Biochemist: What surface of the target does this nanobody cover? The target is a DUF1353 domain-containing protein from unclassified Caudoviricetes.

Its sequence is: MSEFVFAKPKVEFDYTNGTMVLLEDYVTPECTVPKGFRSNGASTGRALQSFYPSFHTYLPAALVHDYMYATGMWSREEADKLFKYNMEVRLKLSWRYYQLMYVAVRVGGESHYKGKK

The starting nanobody is: QLQLVETGGGLVKPGGSLRLSCVVSGFDIFVLYMAWVRQAPGKELEWVSSINRLADSTYYEDSVKGRFTISTDNAKNTLYLQMSSLKPEDTAVYYCARIDSGGAGSVDGLTHWGQGTQVTVSS

Structure prediction before any mutation:
Amino acid sequence: MSEFVFAKPKVEFDYTNGTMVLLEDYVTPECTVPKGFRSNGASTGRALQSFYPSFHTYLPAALVHDYMYATGMWSREEADKLFKYNMEVRLKLSWRYYQLMYVAVRVGGESHYKGKK
Amino acid sequence: QLQLVETGGGLVKPGGSLRLSCVVSGFDIFVLYMAWVRQAPGKELEWVSSINRLADSTYYEDSVKGRFTISTDNAKNTLYLQMSSLKPEDTAVYYCARIDSGGAGSVDGLTHWGQGTQVTVSS
């Protein structure tokens, strides 16, 4: 049983670019997302971004996911599975929400994934 | 405090079997890449196998594929390596490790490891 609870990330929103910038290191059991990392929380594909624009609902899961996509530290499929786990188990989002977001990254995430190695 | 403790090593004849265990405290192994690595006398550290239960991912170095099985018991927070068809070339100190990089093939992402357990395969 995981006992990890996400802290609230400290971010500055850059509305001109539609991104957020992490203001201090964000530590999770799986990785540390470094201060200065820039994320739009949107490895999810364009259609779902129009449907669920609110970052605060899933922000901790999205930060980790964007970081893993940017670094390639885990495979795309592995990062996507962690994204679902973080939303379902750690953030306790409803089934409809985390399932839709998971499907979105499985279908639309490949072009955002920077890893191959 | 994070601790990894390996047990189960020993002396075994070629063709024999051993089961290595690693009890982990201080973090939940279910969501992490865990690995077995080994170091034979006078040689560099070698990656053997990795597992991530959350991702349903397991990987093996080519020379142990089909002979070694990595597994976990998440209720006990314990990592296992079942070794069979052991060869003299498998003689090494085996370490249980946490590794940041996923997939097969590298010791570069090792962040934590235990004290090791000696496996000796000899007639």
């Amino acid at each position: 049983m995981s006992e990890f609870v996400f802290a609230k990330p400290k971010v500055e929103f850059d509305y001109t670019n539609g991104t957020m910038v992490l203001l201090e290191d964000y530590v999770t059991p799986e990785c540390t997302v470094p201060k200065g990392f820039r994320s739009n929380g949107a490895s999810t594909g364009r259609a779902l971004q129009s449907f669920y624009p609110s970052f605060h609902t899933y922000l901790p899961a999205a930060l980790v996911h964007d970081y893993m996509y940017a670094t390639g530290m885990w495979s795309r499929e592995e990062a996507d599975k962690l994204f679902k786990y973080n939303m379902e188990v750690r953030l306790k989002l409803s089934w409809r929400y985390y399932q839709l977001m998971y499907v979105a990254v499985r279908v639309g995430g490949e072009s955002h994934y920077k890893g191959k190695k | 405090q994070l601790q990894l403790v390996e047990t189960g090593g020993g002396l075994v004849k070629p063709g024999g079997s051993l089961r290595l265990s690693c009890v982990v405290s201080g973090f939940d192994i279910f969501v992490l890449y865990m690995a077995w690595v080994r170091q034979a006398p006078g040689k560099e550290l070698e990656w053997v196998s990795s597992i991530n239960r959350l991702a349903d991912s397991t990987y093996y170095e080519d020379s142990v594929k089909g002979r070694f099985t990595i597994s976990t018991d998440n209720a006990k927070n314990t990592l296992y390596l079942q070794m069979s068809s052991l060869k003299p070339e498998d003689t090494a100190v085996y370490y249980c490790a946490r590794i940041d990089s996923g997939g097969a093939g590298s010791v570069d992402g090792l962040t934590h490891w235990g004290q090791g357990t000696q496996v000796t395969v000899s007639s």

Structural biologist: It covers a helical face bearing the target's Glu78, Lys81, Leu82 and Tyr85, plus loop residues Pro29, Glu30, Met73 and Trp74. Numbering is sequential along each chain, with no antibody scheme. All structures and substitution effects here come from prediction, not measurement.

Biochemist: What does F30Y+S57M do to the starting design?

Structural biologist: It is predicted to be very damaging. Originally, binder Phe30 rests against target Tyr85, and binder Ser57 hydrogen-bonds to target Glu78. The variant cannot be placed reliably, and neither substitution can be blamed individually.

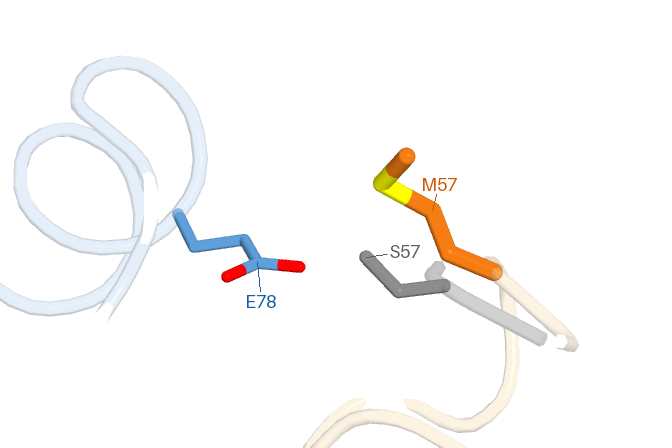
S57M is overlaid on the earlier pose near target Glu78, with the old side chain gray, the new one orange and target residues blue. Here and below, any dashes link polar atoms that lie close in one sampled model; the text follows the consensus of the predictions, so the two can differ.

Biochemist: And A55Q, in CDR2?

Structural biologist: It ranks far lower. Binder Ala55 touches target Glu78, and its backbone hydrogen-bonds to target Lys81. Glutamine is longer and more polar, but with no dependable model of the complex, the cause stays open.

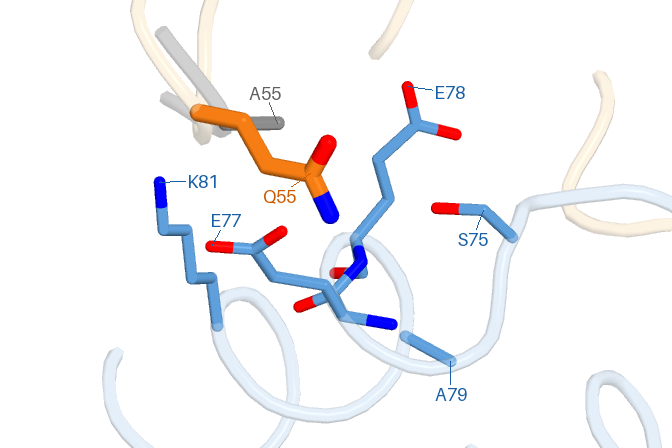
A55Q is overlaid on the earlier pose near target Glu77, Glu78 and Lys81.

Biochemist: How about L54R next door?

Structural biologist: Predicted binding is much weaker. Binder Leu54 lies against target Leu82 and Tyr85. The arginine variant has no trustworthy placement; plausibly, a charge suits this hydrophobic patch poorly.

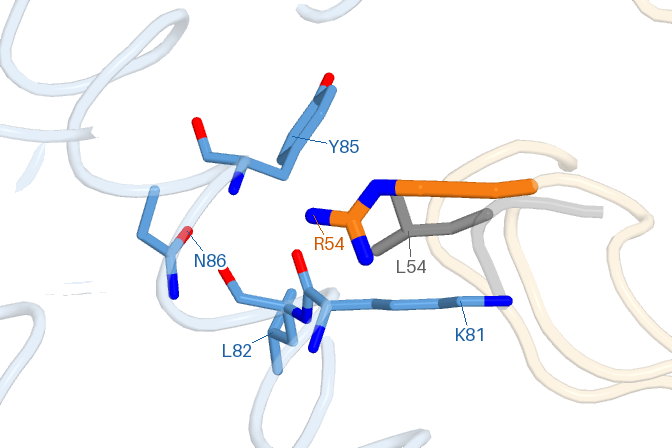
L54R is overlaid on the earlier pose near target Lys81, Leu82 and Tyr85.

Biochemist: What comes of V31T+A55M?

Structural biologist: The pair is computed to be favorable and becomes the current lead. In CDR1, Thr31 keeps valine's contacts with target Glu30 and Tyr85, adds Leu82, and hydrogen-bonds to Glu30. Binder Met55 stretches across target Trp74, Glu78 and Lys81, although binder Ser57 loses its bond to Glu78. Either the new hydroxyl or the longer nonpolar chain could be responsible, or both.

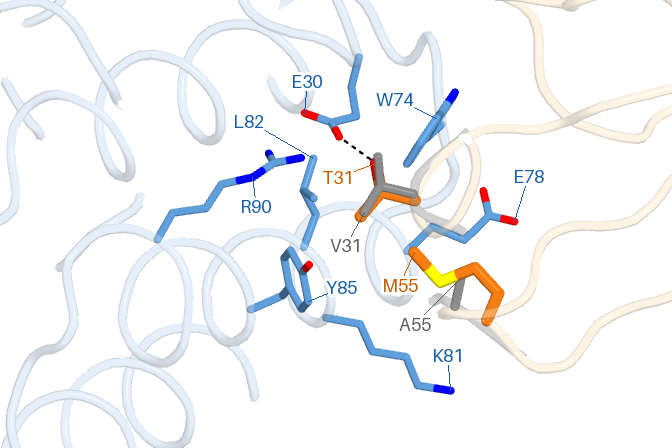
V31T+A55M is shown with target Glu30, Trp74, Glu78, Lys81, Leu82 and Tyr85.

Biochemist: What does N52L do on that background?

Structural biologist: Predicted affinity rises, so it is carried forward. In CDR2, Asn52 only grazes target Trp74, whereas leucine settles against both Trp74 and Glu78, probably a better match for the aromatic ring. Elsewhere, binder Phe27 gains target Pro29, binder Leu54 gains target Lys81, and binder Met55 trades target Trp74 for Glu77.

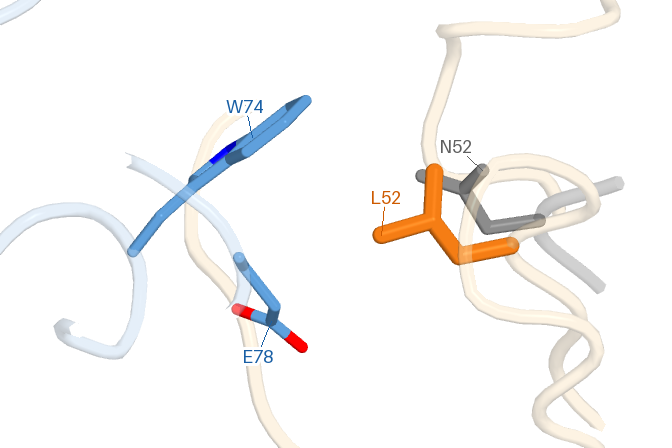
N52L is shown with target Trp74 and Glu78.

Biochemist: And Y33N, in CDR1?

Structural biologist: That is computed to be highly unfavorable. Binder Tyr33 leans on target Trp74 and Glu78 and hydrogen-bonds to the latter. Asparagine may be too short for those jobs, though its own contacts are uncertain.

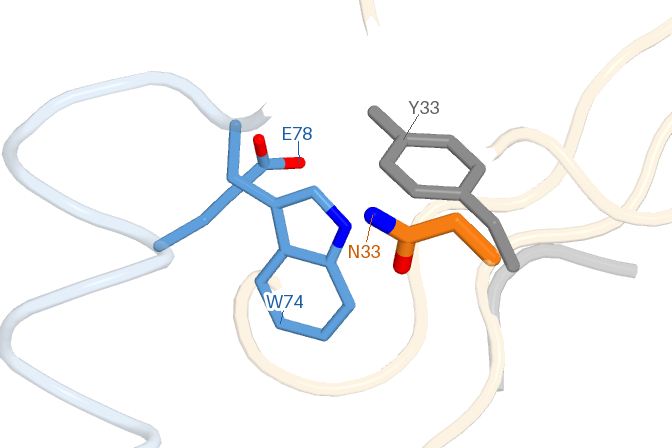
Y33N is shown with target Trp74 and Glu78.

Biochemist: How does T31V+M55L+D100R fare?

Structural biologist: It ranks far below the current lead. There, binder Thr31 hydrogen-bonds to target Glu30 and also Arg90; valine loses those bonds and the surrounding packing, touching only target Pro29. Binder Leu55 keeps target Glu78 and Lys81 but misses Glu77. In CDR3, Asp100 skims target Met73 and Trp74, while Arg100 bonds to the target's Glu30 backbone. The missing hydroxyl may matter, but this trial doesn't isolate it.

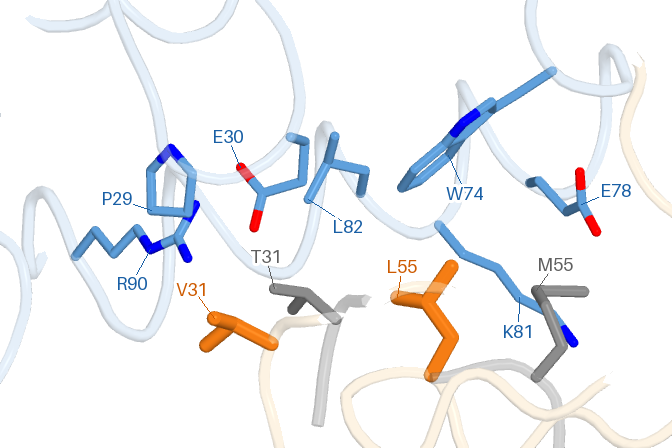
T31V+M55L is shown with target Pro29, Glu30, Glu78, Lys81 and Arg90.

Biochemist: What about T31H+Y33N+S101T?

Structural biologist: Predicted affinity falls steeply, and no credible binding arrangement emerges. Binder Ser101 hardly reaches target Met73, but binder Thr31 and Tyr33 supply hydrogen bonds to target Glu30, Arg90 and Glu78. Y33N is already damaging alone, so we learn little about the other two.

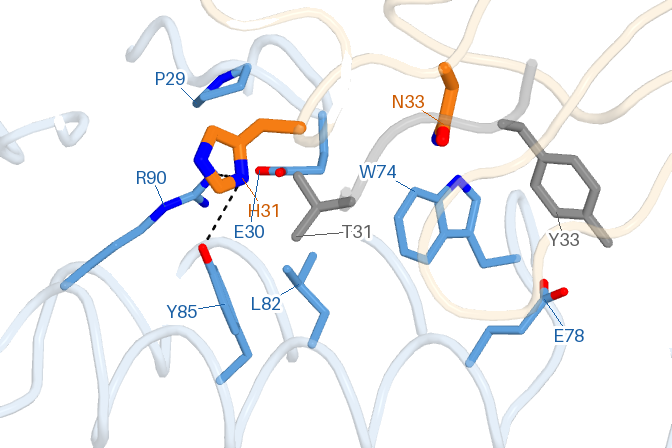
T31H+Y33N is shown with target Glu30, Trp74, Glu78, Tyr85 and Arg90.

Biochemist: And D28S+Y33E?

Structural biologist: This is predicted to be severely damaging. Binder Asp28 contacts target Ser2 beforehand, and binder Tyr33 bonds to target Glu78. A glutamate facing that carboxylate could be repelled, but the variant's placement is unreliable and two residues change together.

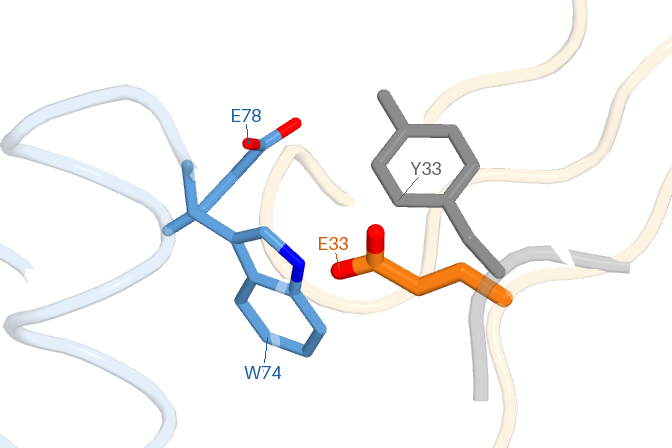
Y33E is overlaid on the earlier pose near target Trp74 and Glu78.

Biochemist: What happens with L54Q?

Structural biologist: It ranks much lower. Binder Leu54 now sits against target Lys81, Leu82 and Tyr85, and glutamine yields no convincing complex. Together with the arginine result, that suggests this spot prefers a nonpolar side chain.

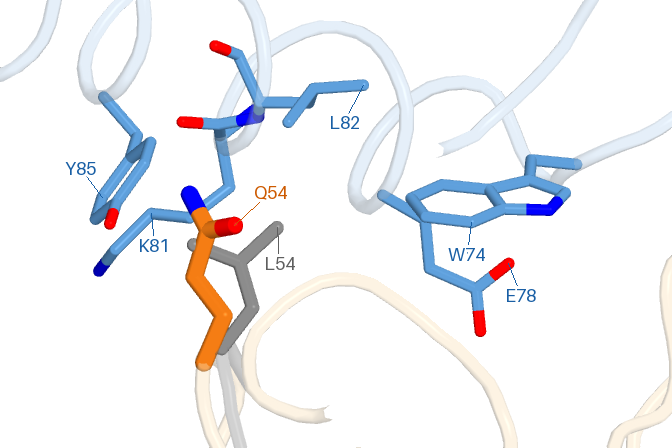
L54Q is overlaid on the earlier pose near target Lys81, Leu82 and Tyr85.

Biochemist: And Y33K?

Structural biologist: Predicted binding is stronger, making this the current lead. Binder Lys33 still lies against target Trp74 and replaces tyrosine's hydrogen bond to target Glu78 with a salt bridge. Binder Ser101 also closes onto target Met73. The position seems to want reach plus a partner for the carboxylate: tyrosine and lysine offer both, asparagine is short, and glutamate carries a like charge.

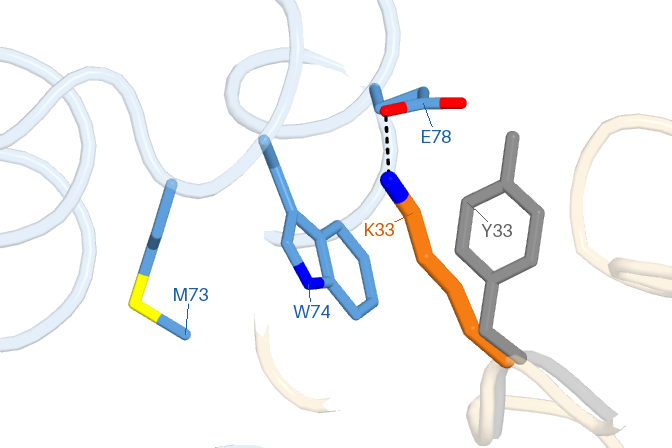
Y33K is shown with target Met73, Trp74 and Glu78.

Biochemist: What does G102A do in CDR3?

Structural biologist: It is predicted to be tolerated, with no clear change, so glycine stays. Both residues make a backbone-to-backbone hydrogen bond with target Met73. Alanine adds contact with target Trp74, and binder Asp100 gains Met73. However, Asp100 loses its backbone bond to Trp74, and binder Ser101 leaves Met73. These changes may cancel.

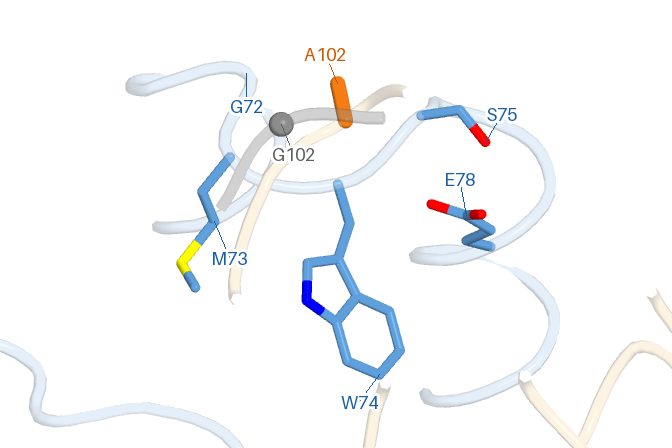
G102A is shown with target Met73 and Trp74.

Biochemist: How about F27L+L32H+L54I?

Structural biologist: It ranks about level and isn't kept. Binder Phe27 and Leu32 both rest on target Pro29; Leu27 has no consistent contact, and His32 only brushes target Pro29 and Glu30. Binder Ile54 retains just target Tyr85.

The nanobody also shifts. Its Thr31 gives up the hydrogen bond to target Glu30 and contact with Leu82, instead touching target Pro29 and bonding to its backbone. Binder Met55 picks up Leu82, while binder Phe30 leaves Tyr85. The rearrangement may compensate for the losses.

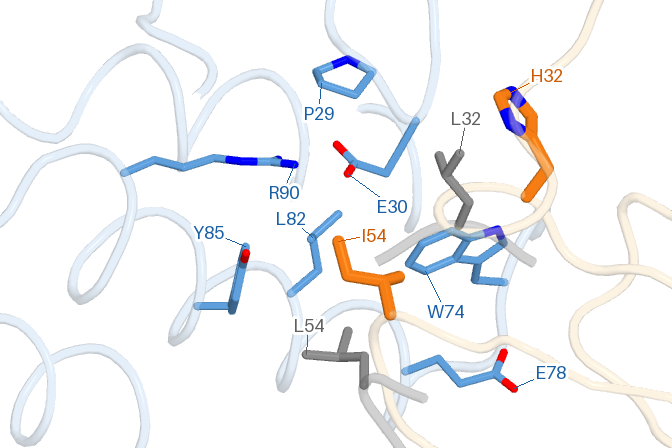
L32H+L54I is shown with target Pro29, Glu30, Leu82 and Tyr85.

Biochemist: What comes of F30M+R98F+S101V?

Structural biologist: The combination is computed to be strongly unfavorable. Binder Met30 and Val101 preserve contact with target Tyr85 and Met73, respectively. But in CDR3, Arg98 hydrogen-bonds to the target's Pro29 backbone, which a phenylalanine side chain cannot do; it scarcely meets Pro29. The backbone bonds from binder Asp100 and Gly102 to target Trp74 and Met73 also vanish. Those losses probably outweigh a new bond from binder Asp28 to Tyr85, though no single substitution is isolated.

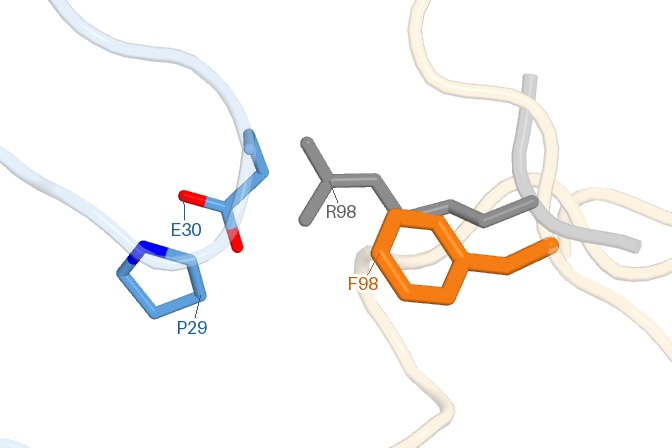
R98F is shown with target Pro29 and Glu30.

Biochemist: And L32F alone?

Structural biologist: Predicted affinity falls sharply. Binder Leu32 nestles against target Pro29, and the variant cannot be positioned with confidence. A phenyl ring may crowd that loop. The smaller histidine is tolerated, but alongside other substitutions and in a shifted pose.

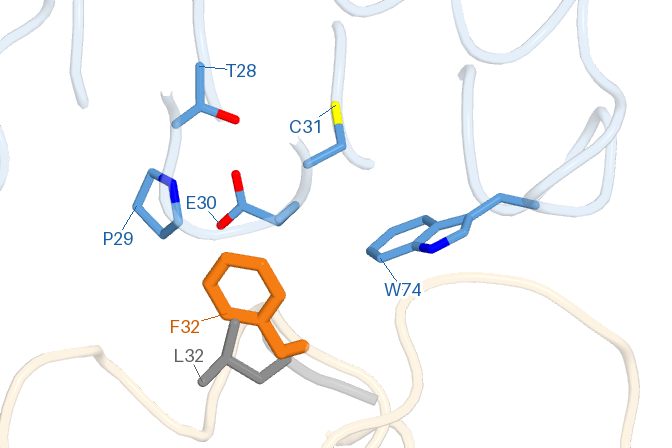
L32F is overlaid on the earlier pose near target Pro29, Glu30 and Trp74.

Biochemist: What about F30Y+T31V+K33Y?

Structural biologist: Predicted binding is far weaker. Binder Tyr30 still meets target Tyr85. Binder Val31 keeps target Leu82 and Tyr85 but lacks the bonds to Glu30 and Arg90, and binder Tyr33 offers target Glu78 a hydrogen bond in place of the salt bridge. Binder Leu54 and Ser101 lose target Tyr85 and Met73, respectively. Poorer polar pairing is a likely contributor.

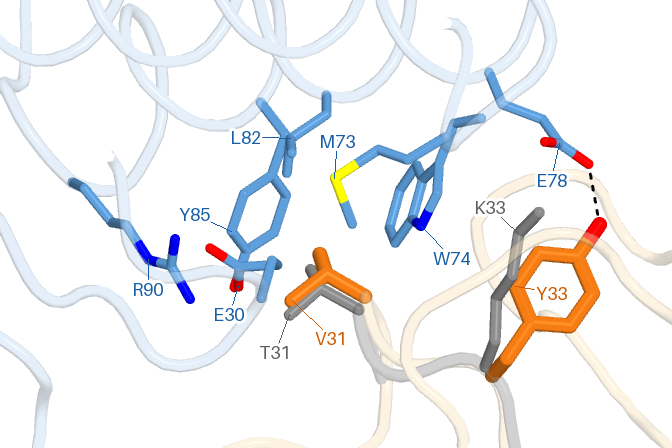
T31V+K33Y is shown with target Glu30, Trp74, Glu78, Tyr85 and Arg90.

Biochemist: How does D28S+I99V+D100L fare?

Structural biologist: It is predicted to be advantageous, and all three are kept. Binder Leu100 preserves the backbone bond to target Trp74 and adds packing against target Met73, a natural partner for a nonpolar chain. Before and after, binder position 28 only grazes target Met1, and position 99 has no persistent contact. Binder Phe27 gains target Phe4. The added hydrophobic contacts may explain the gain, but credit cannot be divided among the substitutions.

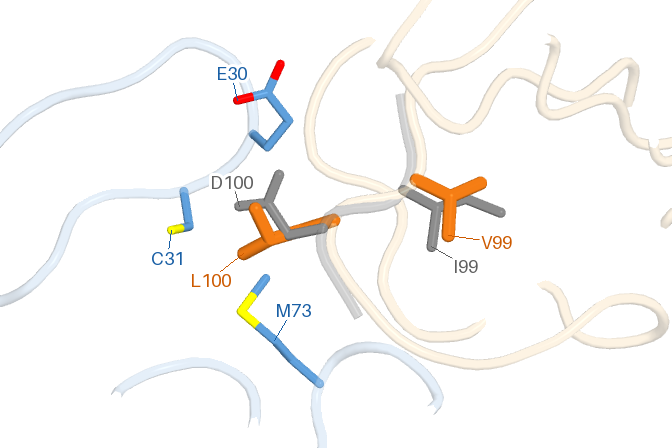
I99V+D100L is shown with target Glu30, Cys31 and Met73.

Biochemist: Which design is best overall?

Structural biologist: That one, carrying D28S+V31T+Y33K+N52L+A55M+I99V+D100L. It ranks far higher than the start, and its interface is predicted with confidence.

Its sequence is: QLQLVETGGGLVKPGGSLRLSCVVSGFSIFTLKMAWVRQAPGKELEWVSSILRLMDSTYYEDSVKGRFTISTDNAKNTLYLQMSSLKPEDTAVYYCARVLSGGAGSVDGLTHWGQGTQVTVSS

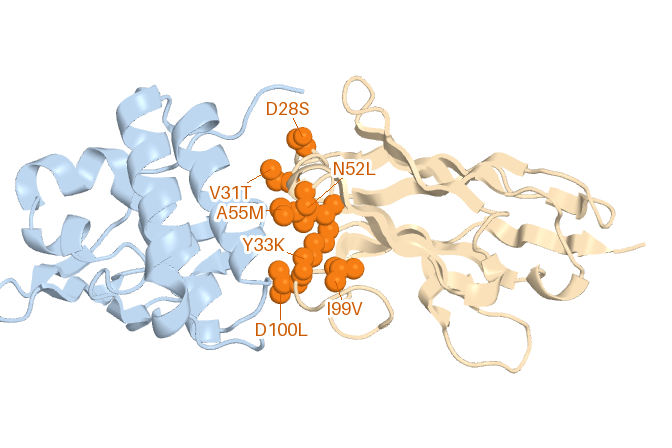
The final complex is shown with the target pale blue, the binder pale orange and side chains that differ from the start as orange spheres.

Biochemist: So what does this target want from a binder?

Structural biologist: The predictions favor nonpolar packing combined with partners for the target's glutamates. Single substitutions give the clearest evidence: lysine at binder position 33 and leucine at 52 against target Trp74 and Glu78, and a nonpolar residue at 54 against target Leu82 and Tyr85.

With less certainty, combined substitutions favor binder Thr31 bonding to target Glu30 and Arg90, binder Met55 along the helix, and binder Leu100 on target Met73. The best model also keeps binder Phe27 and Leu32 on target Pro29, binder Phe30 on target Tyr85, binder Arg98 bonded to the target's Pro29 and Glu30 backbone, and CDR3's backbone bonds to target Met73 and Trp74.

In the binder, the predictions disfavor arginine or glutamine at 54, glutamine at 55, phenylalanine at 32, and asparagine or probably glutamate at 33. They also argue against combinations that remove the hydrogen bonds made by Thr31 or CDR3.